Substitutions in a minibinder against ribosomal protein uL24

The target is large ribosomal subunit protein uL24 from Pseudomonas aeruginosa.

Target sequence: MQKIRRDDEVIVIAGKDKGKRGKVLKVLADDRLVVGGVNLIKRHTKPNPMLGQQGGIVEKEAPLHVSNVAIFNTETSKADRVGFKVEDGKKIRVFKSTQKPVQA

Starting binder: SEEELRKILFKMEDVIKKLPPEEAYKYVKRYMKELKKKDKKKYDEYVDYFYYILYKYYGDYFEIQ

Computed backbone of the complex, before any changes:
């Protein structure tokens, strides 16, 4: 069962973007995530005259390792950890600090 | 340098878009491993771009969920 899932709010805890928050856009293999507005890189684009595109530099979210982020608890406004709790016979994710559900 | 990175990424992109997903993954990971041995500073600078390129083409194949 994945601790961090698509649509979770996370905060960067290490690296150049430390302190930034964003929404998880994709969960990828190799323990990597794409987080909105986080780990932006510049990419050169090729011209495409058929579409009226001249090319240029665009910024795109690069995948980052899960160890660089933590779940963000909006109630406490702090980084938190994901725990699990059984409710109605089903396992759900909870914030460890508050034991409340992670889902938005 | 910025020009060096651009040339590497264009070549890598051209190679991997012609490969099946698992072969593209192996190609990129091998390139990363070799670069890390030769020049760790450059590896640290470029690694996010390599994962971006790989998952630009094959992100859906490697997405969990």
């Amino acid at each position: 069962m994945q601790k961090i899932r698509r649509d979770d709010e996370v905060i960067v805890i290490a690296g150049k973007d430390k302190g930034k928050r964003g929404k998880v856009l994709k969960v990828l293999a190799d323990d990597r995530l794409v987080v909105g507005g986080v780990n932006l890189i510049k990419r050169h684009t090729k011209p495409n005259p058929m579409l009226g595109q001249q090319g240029g530099i665009v910024e795109k979210e690069a995948p980052l390792h899960v160890s660089n982020v933590a779940i963000f608890n909006t109630e406490t406004s702090k980084a938190d950890r994901v725990g699990f709790k059984v409710e109605d016979g089903k396992k759900i994710r909870v914030f460890k600090s508050t034991q409340k559900p992670v889902q938005a | 340098s910025e020009e060096e990175l651009r040339k590497i990424l264009f070549k890598m992109e051209d190679v991997i878009k012609k490969l099946p997903p698992e072969e593209a993954y192996k190609y990129v990971k091998r390139y990363m491993k070799e670069l890390k041995k030769k020049d760790k500073k450059k590896y640290d600078e470029y690694v996010d771009y390599f994962y971006y390129i790989l998952y630009k083409y094959y992100g859906d194949y490697f997405e969990i969920q």

Every structure and every effect on binding described here comes from computation, with nothing measured experimentally.

Mutant 1. Y52L is expected to reduce affinity relative to the starting binder. In the binder's third helix, Tyr52 lies against target Ile41, Arg43, Lys60 and Ala62. The smaller leucine no longer reaches Ala62, and target Arg43 loses its contacts with binder Glu13 and Ile53, which may account for the decline. The starting binder remains the current lead.

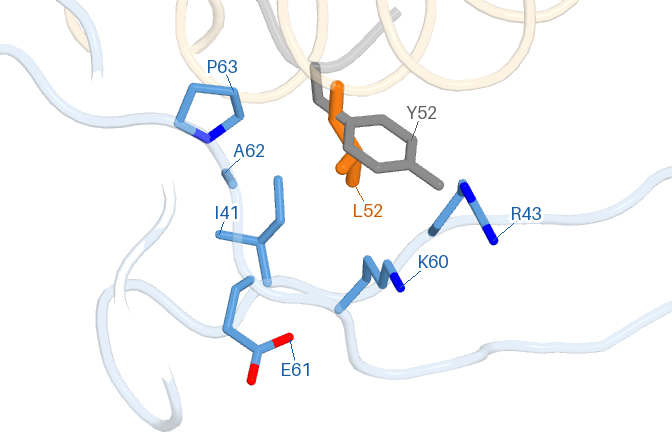
Y52L beside target Ile41, Arg43, Lys60 and Ala62, with the old side chain gray, the new one orange and target residues blue. Here and below, any dashes link polar atoms that lie close in one sampled model; the text goes by what most predictions agree on, which may be fewer bonds.

Mutant 2. With R6F and K56E, predicted affinity increases. Phe6, in the binder's first helix, rests against target His44 as the arginine did. In the third helix, Glu56 forms a salt bridge with target Arg43, where lysine had placed a like charge. Turning repulsion into attraction is a plausible cause, although the substitutions are not tested separately. Both enter the current lead.

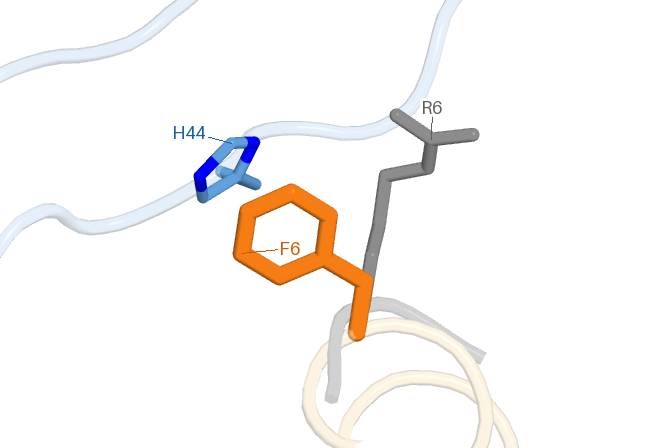
R6F beside target His44.

Mutant 3. Y49V and F62W together lower predicted affinity. Binder Val49 still touches target Ile41, while Trp62 keeps the backbone hydrogen bond to target Ala29 but loses the packing there. The first helix also gives up contacts with target His44 and Lys46. Either substitution could be responsible, and neither is kept.

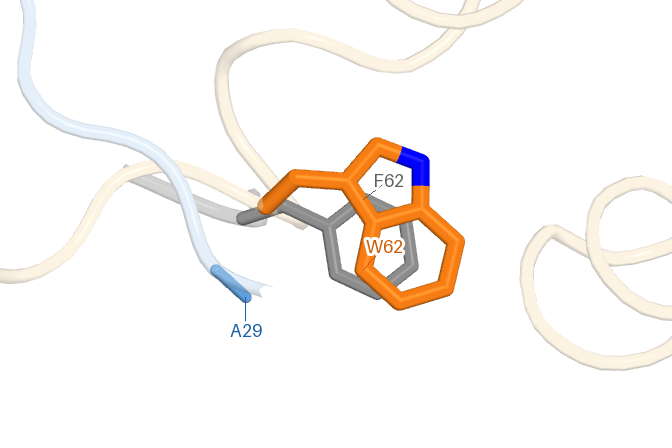
F62W beside target Ala29.

Mutant 4. I53Y, D60W and Q65Y are expected to reduce affinity slightly. Binder Tyr53 gains hydrogen bonds to target Arg43 and the His44 backbone. However, Trp60 forfeits the salt bridge to target Lys26, and the binder's last residue moves from target Arg5 and Arg6 to Gln2. The losses appear to just outweigh the gains, so the current lead stands.

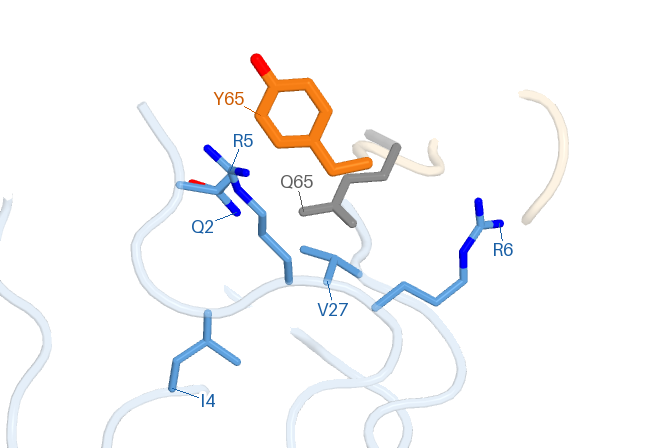
Q65Y with target Gln2, Arg5 and Arg6.

Mutant 5. Predicted affinity decreases sharply with F62L and I64S. Binder Leu62 only grazes the target strand and loses the backbone hydrogen bond to its Ala29. In the binder's tail, Ser64 hydrogen-bonds to target Gln2 and Val27 but lacks isoleucine's packing against them and Leu28. Polar contacts may be a poor replacement for nonpolar cover on this strand. The pair is dropped.

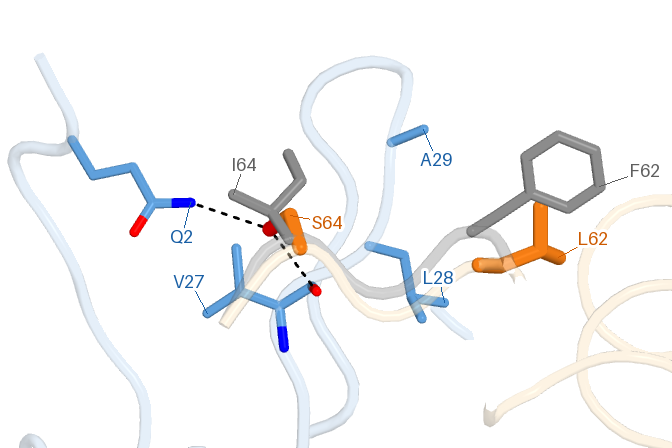
I64S and F62L with target Gln2, Val27, Leu28 and Ala29.

Mutant 6. F6P, F10Y and F62I bring a large decrease in predicted affinity. Binder Pro6 loses contact with target His44 and, lacking a backbone NH, may distort the first helix. Tyr10 trades packing along target His44, Thr45 and Lys46 for contact with Arg43 and a hydrogen bond to the His44 backbone. Binder Ile62 retains only the backbone bond to target Ala29. None carries forward.

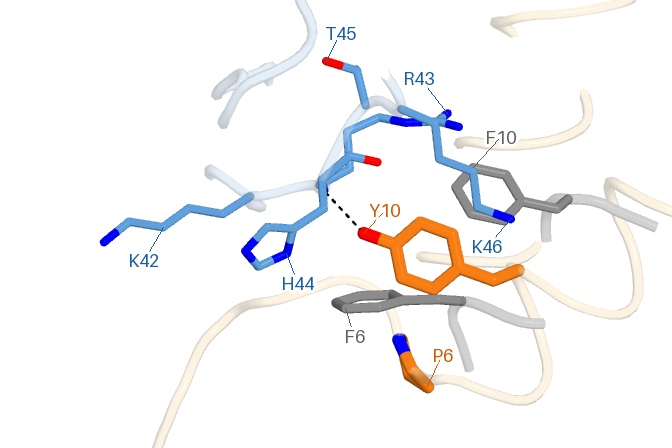
F10Y and F6P along target Lys42 through Lys46.

Mutant 7. E13D, in the first helix, is expected to reduce affinity. Both acids form a salt bridge with target Arg43, so the direct contact does not explain the result. The shorter side chain may require a shift of the binder, consistent with its Tyr55 losing hydrogen bonds to target Ala29 and Asp30. Glutamate stays.

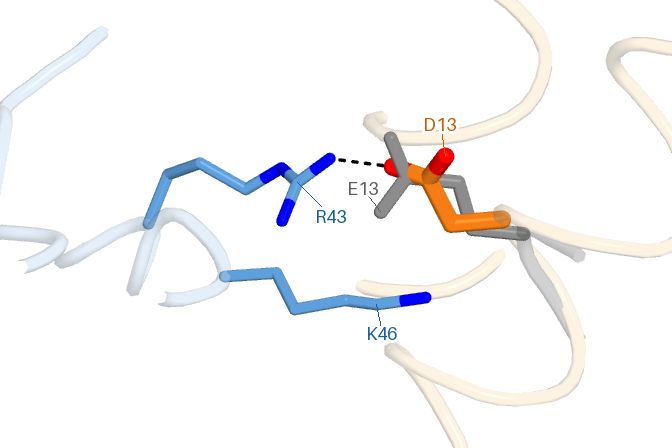
E13D with target Arg43 and Lys46.

Mutant 8. For D48F, Y55M and Q65E, predicted affinity decreases greatly. Binder Phe48 touches target Asn39 but cannot reproduce aspartate's hydrogen bond to it or the salt bridge to target Arg32. Met55 keeps contact with target Leu28 while losing hydrogen bonds to the Ala29 backbone and Asp30. A new salt bridge from binder Glu65 to target Arg5 apparently cannot compensate, and the current lead is unchanged.

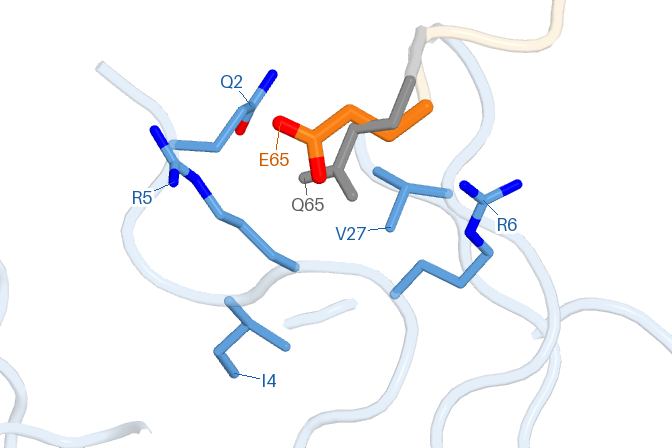
Q65E with target Gln2, Arg5 and Arg6.

Mutant 9. Y52L, now alongside binder Phe6 and Glu56, is expected to enhance affinity. This time leucine preserves all of tyrosine's packing, including target Ala62, while binder Ile53 gains contact with target Arg43 and binder Tyr55 with target Pro63. The contrast with mutant 1 suggests that the surroundings decide, perhaps because Glu56 holds target Arg43 in a position that suits the smaller residue. Leu52 joins the current lead.

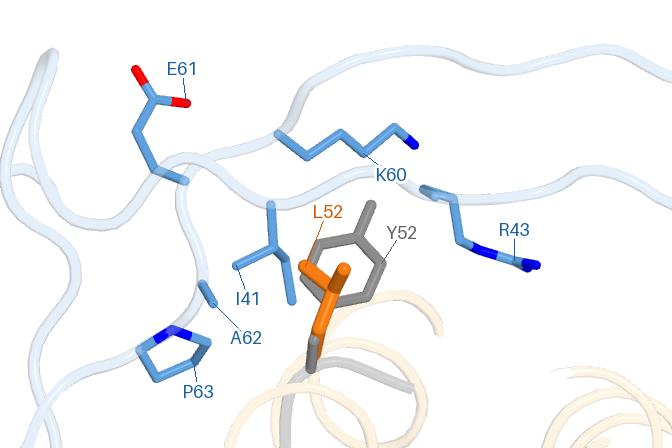
Y52L among target Ile41, Arg43, Lys60 and Ala62.

Mutant 10. Y57W and F62L leave predicted affinity essentially unchanged. Neither aromatic residue at binder position 57 makes lasting contact with the target. Leu62 keeps the backbone bond to target Ala29 and shifts its packing to Leu28. Leucine is thus tolerated here, which points toward I64S as the likelier liability in mutant 5. The pair is not adopted.

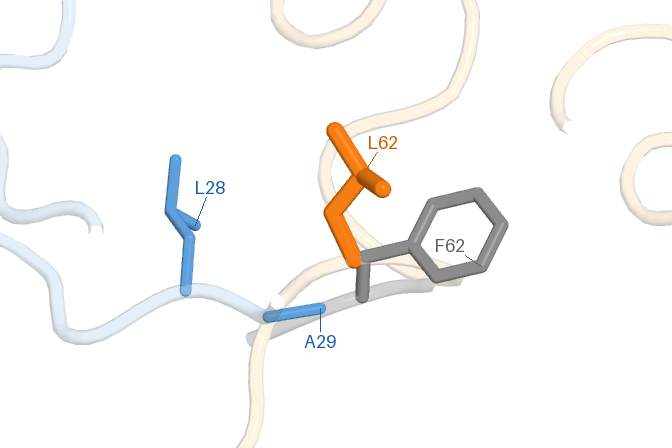
F62L beside target Leu28 and Ala29.

Mutant 11. Predicted affinity decreases with E56Q. In the current lead, Glu56 forms salt bridges with target Arg43 and Lys60, whereas glutamine offers only a hydrogen bond to Arg43. Because the side chains are similar in size, the missing charge is the likely cause. Glu56 is retained.

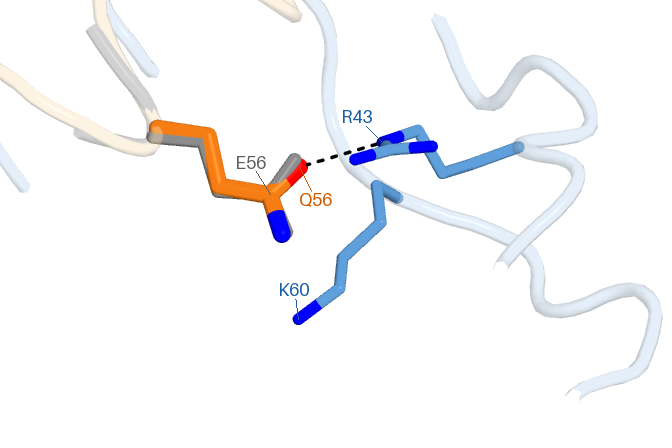
E56Q with target Arg43 and Lys60.

Mutant 12. E13W is expected to reduce affinity greatly. Tryptophan finds no stable partner on the target, and the salt bridge to target Arg43 disappears, as does the packing of binder Ile53 against that arginine. Together with mutant 7, this suggests that position 13 needs both the charge and the reach of glutamate. The substitution is discarded.

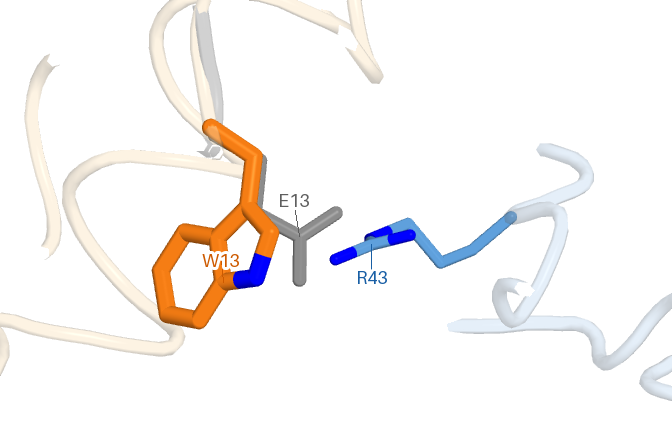
E13W with target Arg43.

Mutant 13. V47K has little effect on predicted affinity. Val47, in the binder's third helix, only brushes target Arg32, and lysine makes no persistent contact. That arginine loses its salt bridge with binder Asp48 but gains a hydrogen bond with binder Tyr51, possibly an even exchange. The current lead keeps valine.

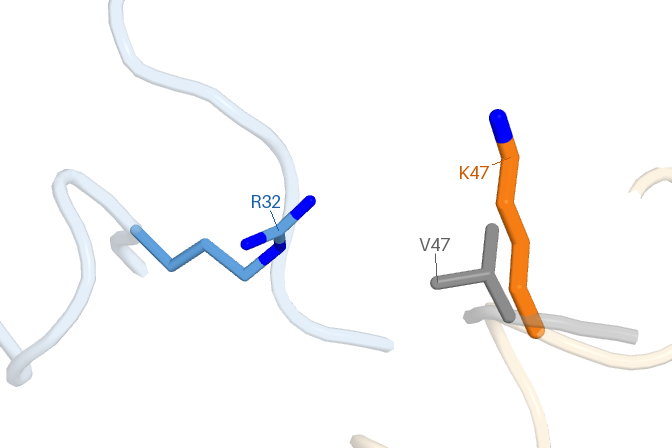
V47K with target Arg32.

Mutant 14. With F6R and E56Y, predicted affinity decreases steeply. Binder Arg6 still meets target His44. Tyr56 lies against target Arg43 without the salt bridges to it and Lys60, and binder Leu52 and Ile53 both lose contact with Arg43. Lost charge pairing and looser packing may contribute, as may the added positive charge near a basic surface. Neither substitution is kept.

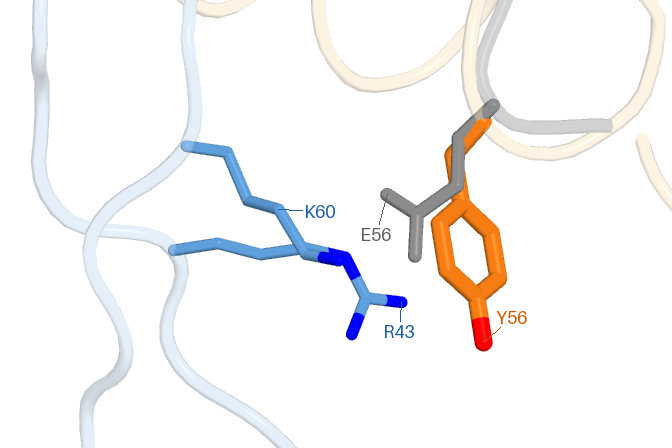
E56Y with target Arg43 and Lys60.

Mutant 15. Predicted affinity holds roughly steady with E56W. Tryptophan gives up the salt bridges but lies against both target Arg43 and Lys60, and binder Glu2 gains a salt bridge with target Lys42. A broad ring covering these long side chains may recover what glutamine could not. With no clear gain, Glu56 stays.

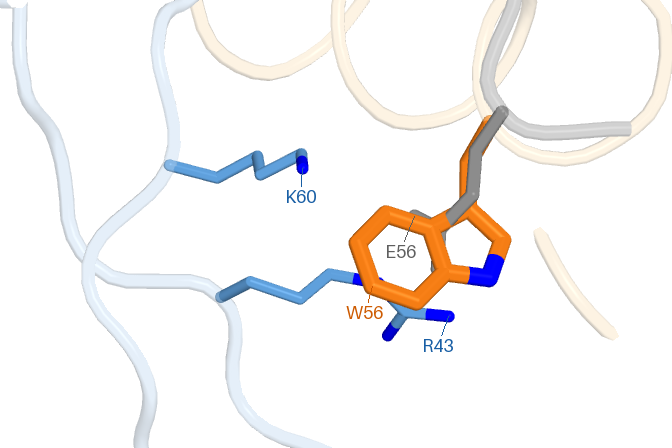
E56W with target Arg43 and Lys60.

Mutant 16. Y49H, Y57W and F62L are expected to enhance affinity. Binder His49 touches target Ile41 as tyrosine did, and Trp57 only skims target Arg43. Leu62 again rests on target Leu28 while keeping the backbone bond to Ala29. Since mutant 10 differs only by lacking Y49H, histidine appears to supply the gain in this setting. Its own contact does not show why, though a new salt bridge from binder Glu2 to target Lys42 may help. All three substitutions are kept.

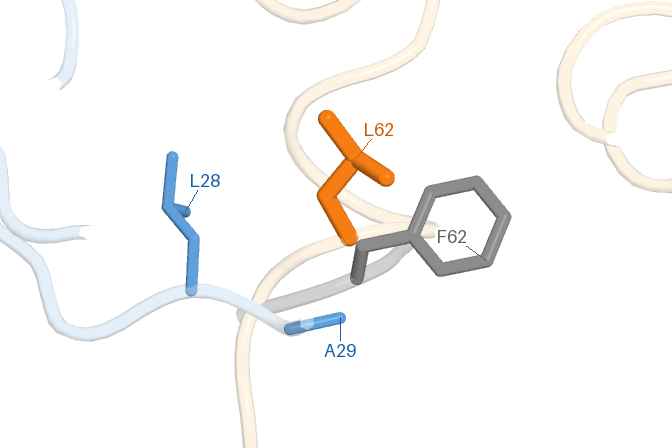
F62L with target Leu28 and Ala29.

Mutant 16 is the best design overall. It carries R6F, Y49H, Y52L, K56E, Y57W and F62L, and its predicted affinity is far above that of the starting binder.

Final binder: SEEELFKILFKMEDVIKKLPPEEAYKYVKRYMKELKKKDKKKYDEYVDHFYLILYEWYGDYLEIQ

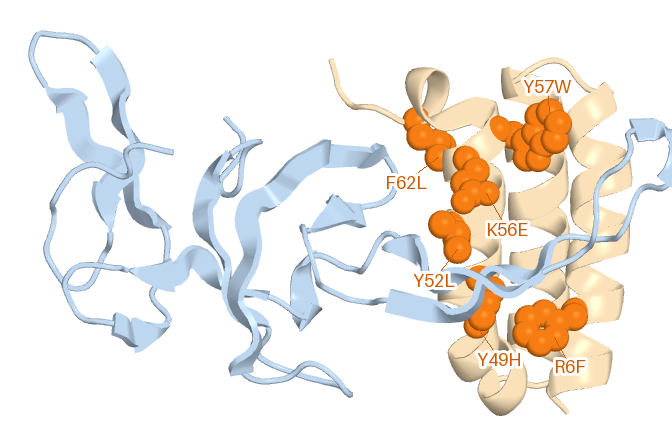
The final complex, with the target pale blue, the binder pale orange and side chains that differ from the start as orange spheres.

Against this target, the predictions favor acidic side chains facing its basic residues, above all Arg43. Binder Glu13 pairs with that arginine, and Glu56 reaches both it and target Lys60, although tryptophan at 56 does about as well. Binder Glu2, Asp14, Asp48 and Glu63 add salt bridges to target Lys42, Lys46, Arg32 and Lys26, respectively.

The favored packing places binder Phe6 and Phe10 along target His44 to Lys46, binder His49 and Leu52 over target Ile41, and binder Tyr51 and Tyr55 by target Pro63. Leu52 helps only after Phe6 and Glu56 are in place. Near the binder's C terminus, leucine or phenylalanine at 62 and isoleucine at 64 combine nonpolar contact with backbone hydrogen bonds to target Ala29 and Val27.

The predictions argue against shortening binder Glu13 or replacing it with tryptophan, and against glutamine at 56. Less certainly, because other substitutions accompany them, they also disfavor lysine or tyrosine at 56, proline at 6, serine at 64, and removing the polar groups of binder Asp48 and Tyr55.